User: What surface does this minibinder cover on its target, a DUF4157 domain-containing protein from Leptospira?

Target: MVSVIGSRRCTYEKKKPLLANLDFGCFPGMIAFSCGASYEEIHKSFEKNSPWQVGLESHKEAIEKCFGLGCKSVVANAKTGKVTLCFYIILKDFSFRRDDHIAILAHEITHINQFYLKDILDRNREFEAEAHLHTHIMIQCLKELRKWKR

Starting binder: SEEEEIAKEFRSFLRAIYRANPEIFRSNEVLRNLINGFQIVKESGSLEEKRALLERLKEEHKRVLEKIRQ

The predicted pose of the binder on its target:
């Protein structure tokens, strides 16, 4: 839409989304990290880059509406039938100059850690493991975001 | 319930391995598969599947501890 209300050149393109794979450090597991990606872009990227069929349909509305989302889905290997969990950290946008964006990122990493660690460690006895895992995931996210903002 | 006790015991053995050598989770494919398997079966698996995973973890814990002693 241009010209009548104000002139806007239709040469502006959507910024390429950030789509990255992260890990839980020494623990197994898959984290799909994205920023500025639609539900369809996340789903397509995962299918393109892995043998796993993605089960994100139940999260579509949240992905489209929330600024930040930490969630999980069951994924299945199309060749072997093996199933596993994939964890997601999804942001609509990010700026290093916005304290609220940094806080939202930290908040969603906390959700991922809570989802993950309840199955693996007794959280009441392993507070330092949770803190180290949070730090590890946060560092990975910030590294990918810095590359993306270049 | 028995399922809750299995889950608690499963986490207890994982914690023991983690405290002995956190880095072994990176390279020990048996442990990685046991963790992934338990994450899936805890919601939908049979009691027998959960028991089997726990017994396999106990066996792997024993092997890990013996390897650390060397």
């Amino acid at each position: 839409m241009v010209s009548v209300i104000g002139s806007r050149r239709c040469t502006y393109e959507k910024k390429k989304p950030l789509l990255a794979n992260l890990d839980f450090g020494c623990f197994p597991g898959m984290i799909a990290f994205s920023c500025g990606a639609s539900y369809e872009e996340i789903h397509k990227s995962f299918e393109k880059n892995s043998p796993w069929q993605v089960g994100l349909e139940s999260h579509k509305e949240a992905i489209e509406k929330c600024f930040g989302l930490g969630c999980k889905s069951v994924v299945a290997n199309a060749k072997t039938g093996k199933v596993t969990l994939c964890f997601y950290i999804i942001l609509k946008d990010f700026s290093f100059r916005r304290d609220d964006h940094i806080a939202i990122l930290a908040h969603e990493i906390t959700h991922i850690n809570q989802f993950y660690l309840k199955d693996i460690l007794d959280r009441n006895r392993e507070f330092e493991a949770e803190a180290h895992l949070h730090t590890h995931i946060m560092i990975q996210c910030l590294k990918e975001l810095r590359k993306w903002k270049r | 319930s028995e399922e809750e006790e299995i889950a608690k015991e499963f986490r207890s053995f994982l914690r023991a391995i983690y405290r002995a050598n956190p880095e072994i989770f990176r390279s020990n494919e048996v442990l990685r598969n046991l963790i992934n398997g338990f994450q899936i079966v805890k919601e939908s698996g049979s009691l027998e599947e959960k028991r089997a995973l726990l017994e396999r973890l106990k066996e792997e814990h024993k092997r890990v501890l013996e390897k650390i002693r060397q």

Expert: It covers a hydrophobic patch with charged edges. The target contributes a loop carrying C26, F27 and P28, a strand carrying V83 to L85, and a stretch of helix and loop from D119 to A129. The 70-residue binder meets these with its first, second and third helices. All structures and outcomes here are computed predictions, not laboratory measurements.

User: What does R11L do in the binder's first helix?

Expert: It is predicted to diminish binding. R11 lies against the target's D119, I120 and L121, whereas the mutant cannot be placed reliably on the target. Arginine may suit this spot because it brings both a long aliphatic stem and a positive charge near an acidic residue.

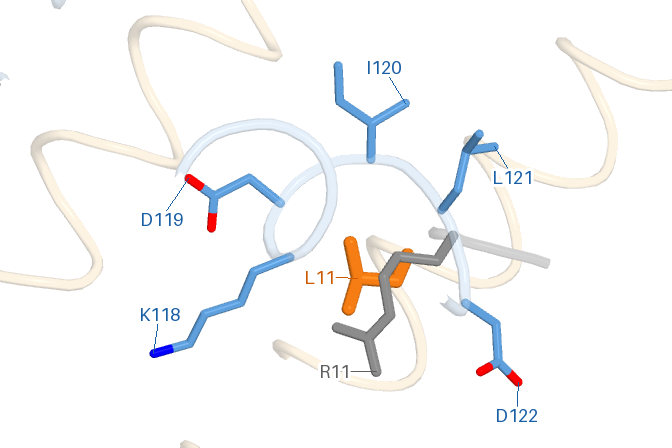
R11L beside target residues K118 to D122, with the old side chain in gray, the new one in orange and the target's residues in blue. Dashes in these pictures mark polar contacts in a single prediction; the description keeps to bonds found in a majority of the models.

User: And L14A, one turn along?

Expert: This substitution is also predicted to diminish binding. L14 touches the target's I120, and alanine is probably too short to keep that hydrophobic contact, though the mutant's position is too uncertain to confirm it.

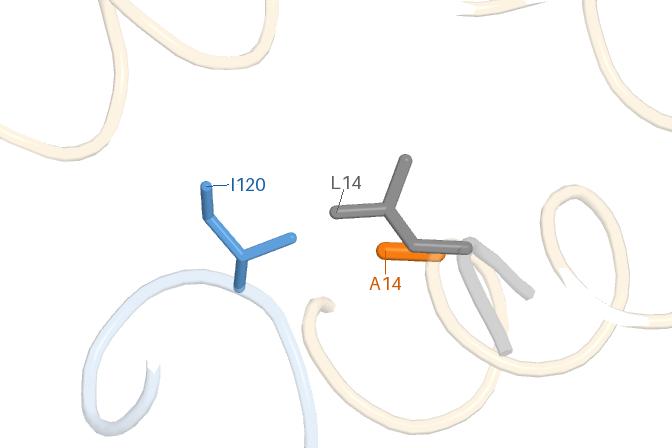
L14A with the target's I120.

User: What about R26L in the second helix?

Expert: Predicted binding diminishes. R26 rests on the target's C26, and their backbones share a hydrogen bond. Leucine has the same backbone groups, so that bond alone does not explain the result, and the mutant has no dependable arrangement to inspect.

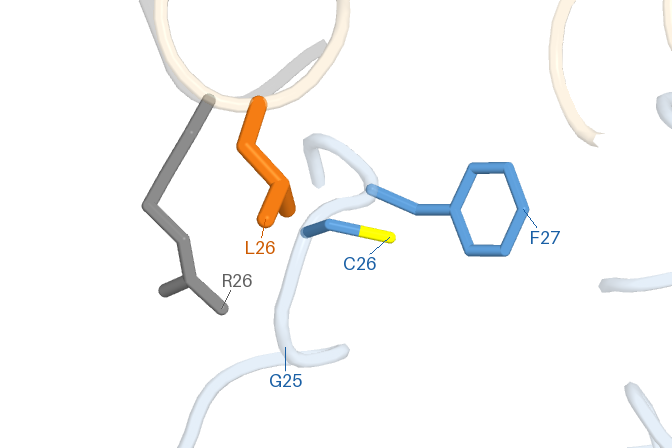
R26L, laid onto the earlier design's pose, near the target's G25, C26 and F27.

User: How does Y18L fare in the first helix?

Expert: It is expected to diminish binding. Y18 sits against the target's F27 and A129. The mutant's placement is unresolved, but a plausible inference is that leucine cannot replace a broad aromatic ring next to a phenylalanine.

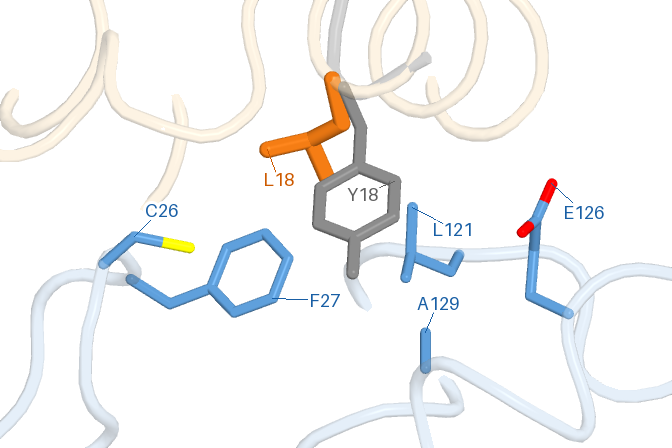
Y18L, overlaid on the earlier design's pose, with target residues including F27, L121 and A129.

User: What happens with R32V in the third helix?

Expert: Valine here is predicted to diminish binding. R32 leans on the target's P28, and no trustworthy complex emerges for the mutant. A short, beta-branched side chain may fail to reach the proline, and it is also less favorable in a helix.

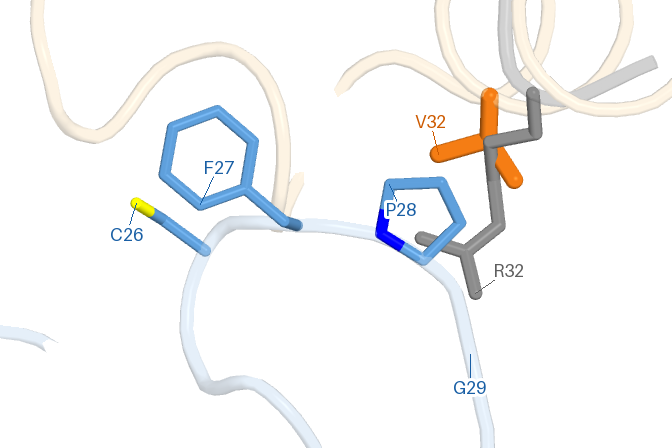
R32V by the target loop from C26 to G29.

User: And R19Y, back in the first helix?

Expert: The prediction is diminished binding. R19 forms a salt bridge with the target's E126 and a hydrogen bond to the backbone of its R125. Tyrosine lacks the charge for that salt bridge, a likely cost, although where this mutant sits is unclear.

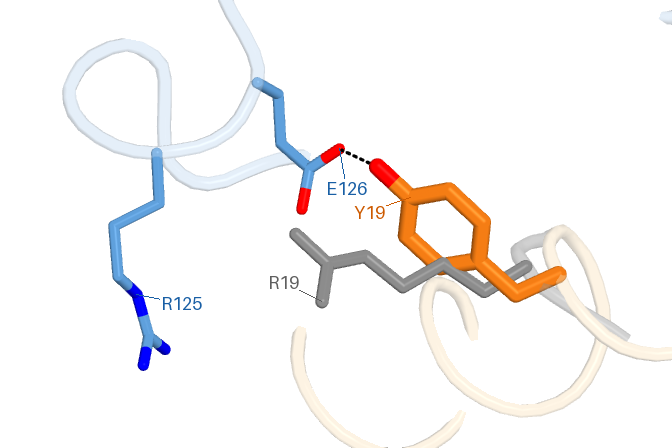
R19Y with the target's R125 and E126.

User: What does F38N do in the third helix?

Expert: It is predicted to diminish binding, so the starting sequence remains the best design so far. F38 only grazes the target's D119, and the mutant has no well-defined placement. So slight a contact does not readily explain the loss.

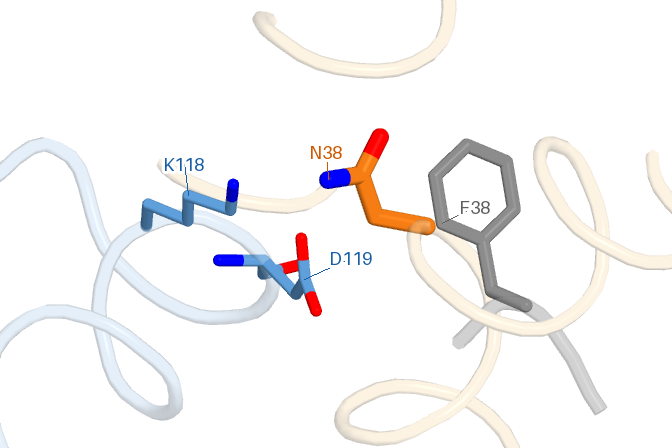
F38N, superimposed on the earlier design's pose, near the target's K118 and D119.

User: What about F38W at the same position?

Expert: Tryptophan is predicted to boost binding greatly. Where phenylalanine brushes the target's D119, W38 settles against it and hydrogen-bonds to its backbone. Asparagine can donate hydrogen bonds too, so the advantage probably comes from holding a donor on a large ring that reaches the target. F38W is carried forward.

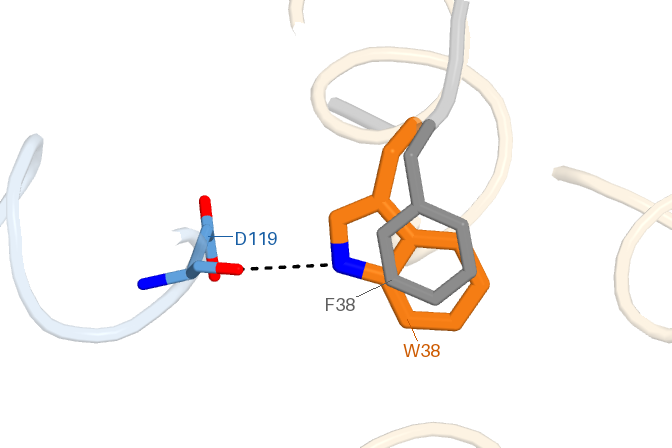
F38W with the target's D119.

User: With W38 in place, how does nearby N36L fare?

Expert: It is predicted to boost binding further. N36 has only glancing contact with the target's P28 and T84, while L36 rests properly on P28. A nonpolar side chain presumably suits the proline ring better than an amide does. Elsewhere, the binder's R11 regains contact with the target's L121. The best design so far now carries F38W and N36L.

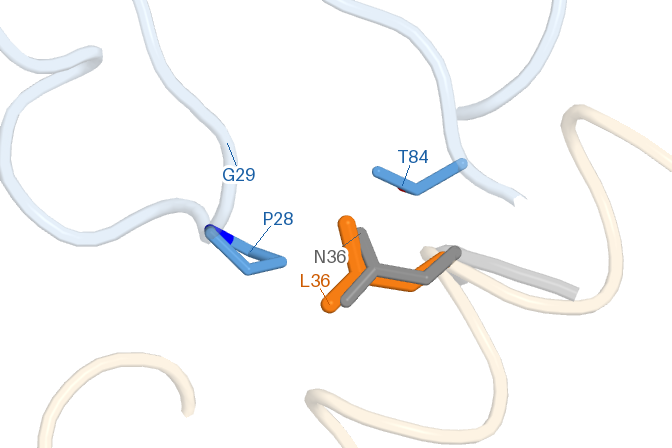
N36L near the target's P28, G29 and T84.

User: And I40L, further along the third helix?

Expert: This mutant shows diminished predicted binding. I40 lies across the target's V83, T84 and L85. Leucine keeps V83 and L85 but loses T84, and a new contact between the binder's Q39 and the target's Y116 does not compensate. Since the two side chains are similarly hydrophobic, isoleucine's shape seems to fit the strand better. I40 stays.

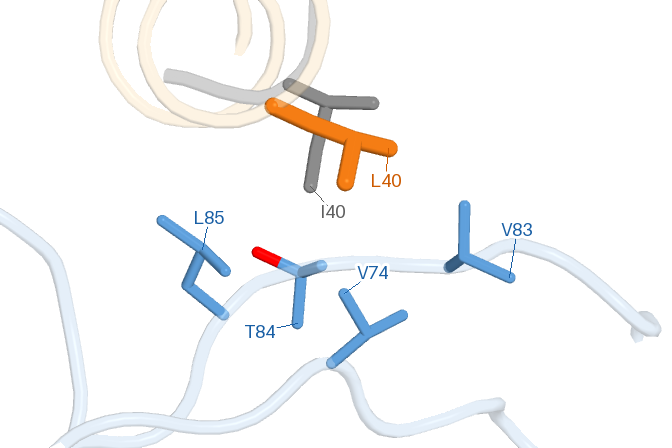
I40L with the target's V74, V83, T84 and L85.

User: What does R26S do in the second helix?

Expert: It is predicted to diminish binding sharply. R26 has its packing and backbone hydrogen bond with the target's C26, but the serine mutant finds no reliable position. As both leucine and serine fare worse, arginine's length or charge may help hold this segment against the target loop.

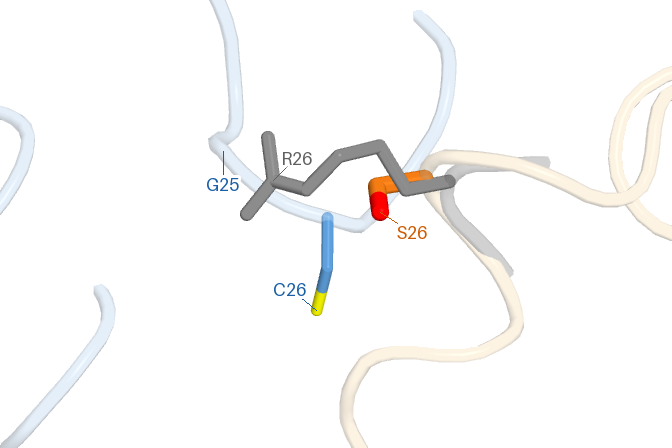
R26S beside the target's G25 and C26.

User: How about K42V in the third helix?

Expert: A boost in binding is predicted. K42 touches the target's D119 and forms a salt bridge with it, and valine keeps only the packing. Meanwhile, the binder's E43 gains a salt bridge with the target's K72, and the binder's F25 loses contact with the target's C26. The benefit may therefore come from a small rearrangement of the interface more than from valine's own contact. K42V joins F38W and N36L in the best design so far.

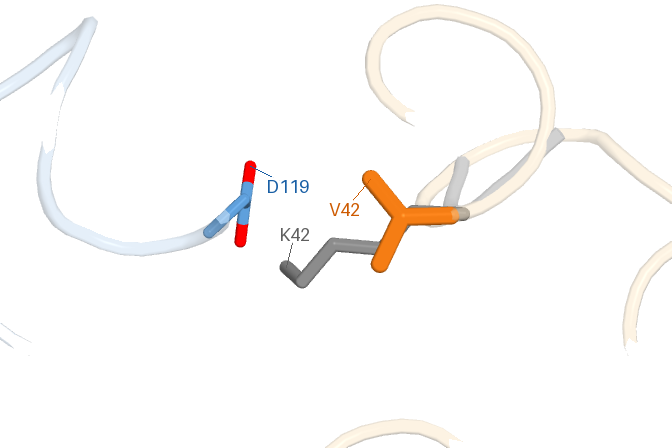
K42V with the target's D119.

User: And N33Q, earlier in that helix?

Expert: Predicted binding is essentially unchanged. N33 makes no consistent contact with the target, while the longer glutamine reaches a hydrogen bond with the target's K82. Such a bond may gain little over bonding to water. The substitution is not kept.

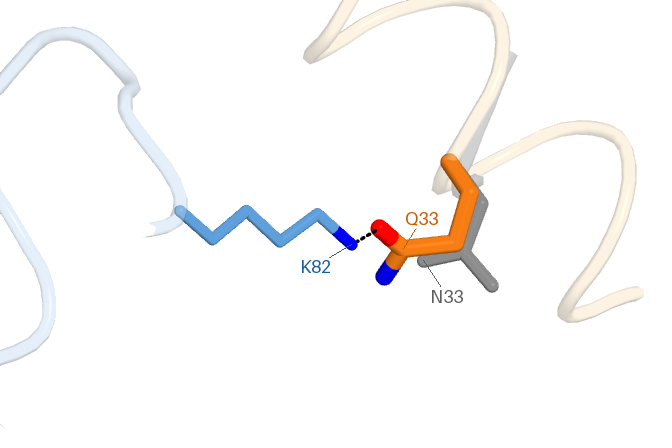
N33Q with the target's K82.

User: What does L14I do in the first helix?

Expert: It leaves predicted binding about level. Isoleucine keeps leucine's contact with the target's I120 and adds L121. The binder's Q39 gains a hydrogen bond to the backbone of the target's Y116, but the binder's Y18 loses its contact with L121, so the changes may cancel. Taken with L14A, this suggests that hydrophobic bulk matters more here than branching. L14 is retained.

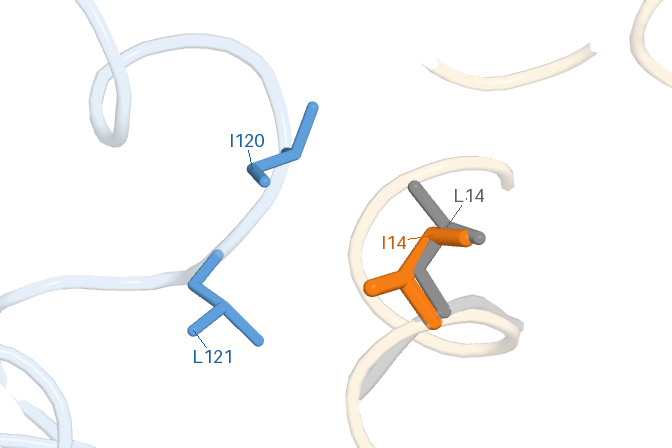
L14I beside the target's I120 and L121.

User: How does I35W fare in the third helix?

Expert: Binding is predicted to diminish greatly. I35 touches both the target's P28 and its I120, spanning loop and helix. The mutant cannot be positioned with confidence, but tryptophan is probably too bulky for the space between them.

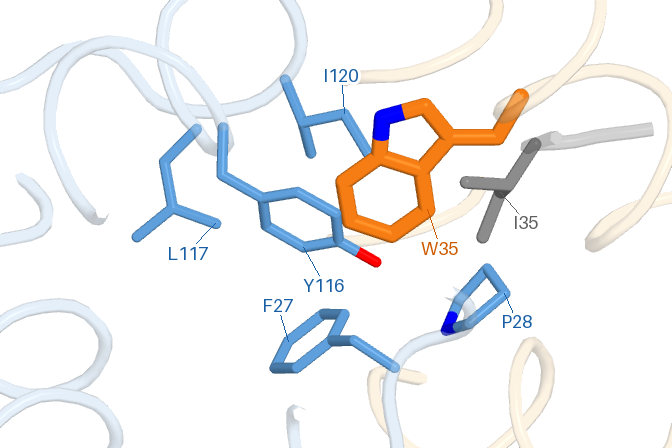
I35W among the target's F27, P28, Y116, L117 and I120.

User: What about R11L on the best design so far?

Expert: Here it is predicted to diminish binding by a large margin. L11 touches the target's D119, I120 and L121 just as arginine does, so the contacts alone do not account for the loss. Leucine fares worse in both backgrounds, which suggests that arginine's charge near the target's acidic D119 and D122 contributes.

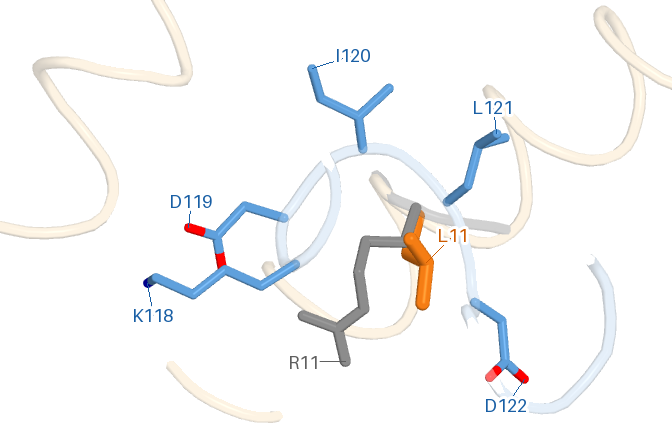
R11L with target residues K118 to D122.

User: Which design comes out best overall?

Expert: The one combining N36L, F38W and K42V. Together these substitutions are predicted to boost binding greatly over the start, and the interface is modelled with confidence.

Final binder: SEEEEIAKEFRSFLRAIYRANPEIFRSNEVLRNLILGWQIVVESGSLEEKRALLERLKEEHKRVLEKIRQ

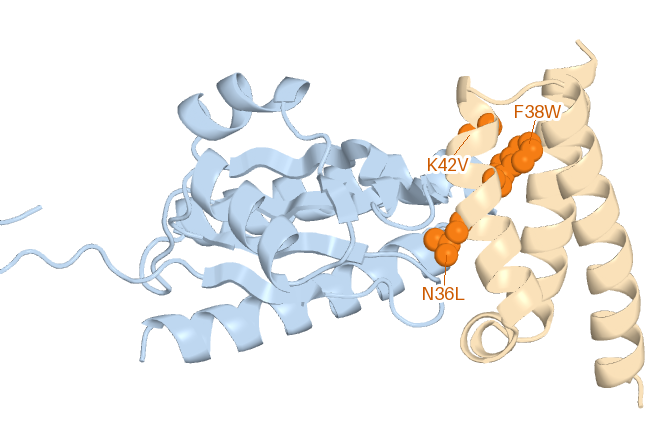
The whole final complex, with the target in pale blue, the binder in pale orange and the side chains that differ from the start as orange spheres.

User: What does this target want from a binder?

Expert: The predictions favor closely fitted hydrophobic side chains along the binder's third helix. I35 spans the target's P28 and I120, L36 covers P28, and I40 lies on V74 and the strand from V83 to L85. The largest gain comes from W38, a large ring that hydrogen-bonds to the backbone of the target's D119. Valine is favored over lysine at binder position 42, with neighboring E43 pairing with the target's K72 and K118.

In the first helix, they favor leucine or isoleucine at position 14 against the target's I120, and aromatic Y18 against its F27. They also favor keeping the binder's arginines where they meet the target: R11 by D119, R19 with E126, R26 on C26 and R32 on P28.

The changes to avoid are swapping those arginines for the uncharged residues tried, shrinking binder positions 14, 18 or 38, crowding position 35 with tryptophan, and changing I40 to leucine. An extra hydrogen bond from position 33 brings no clear predicted benefit.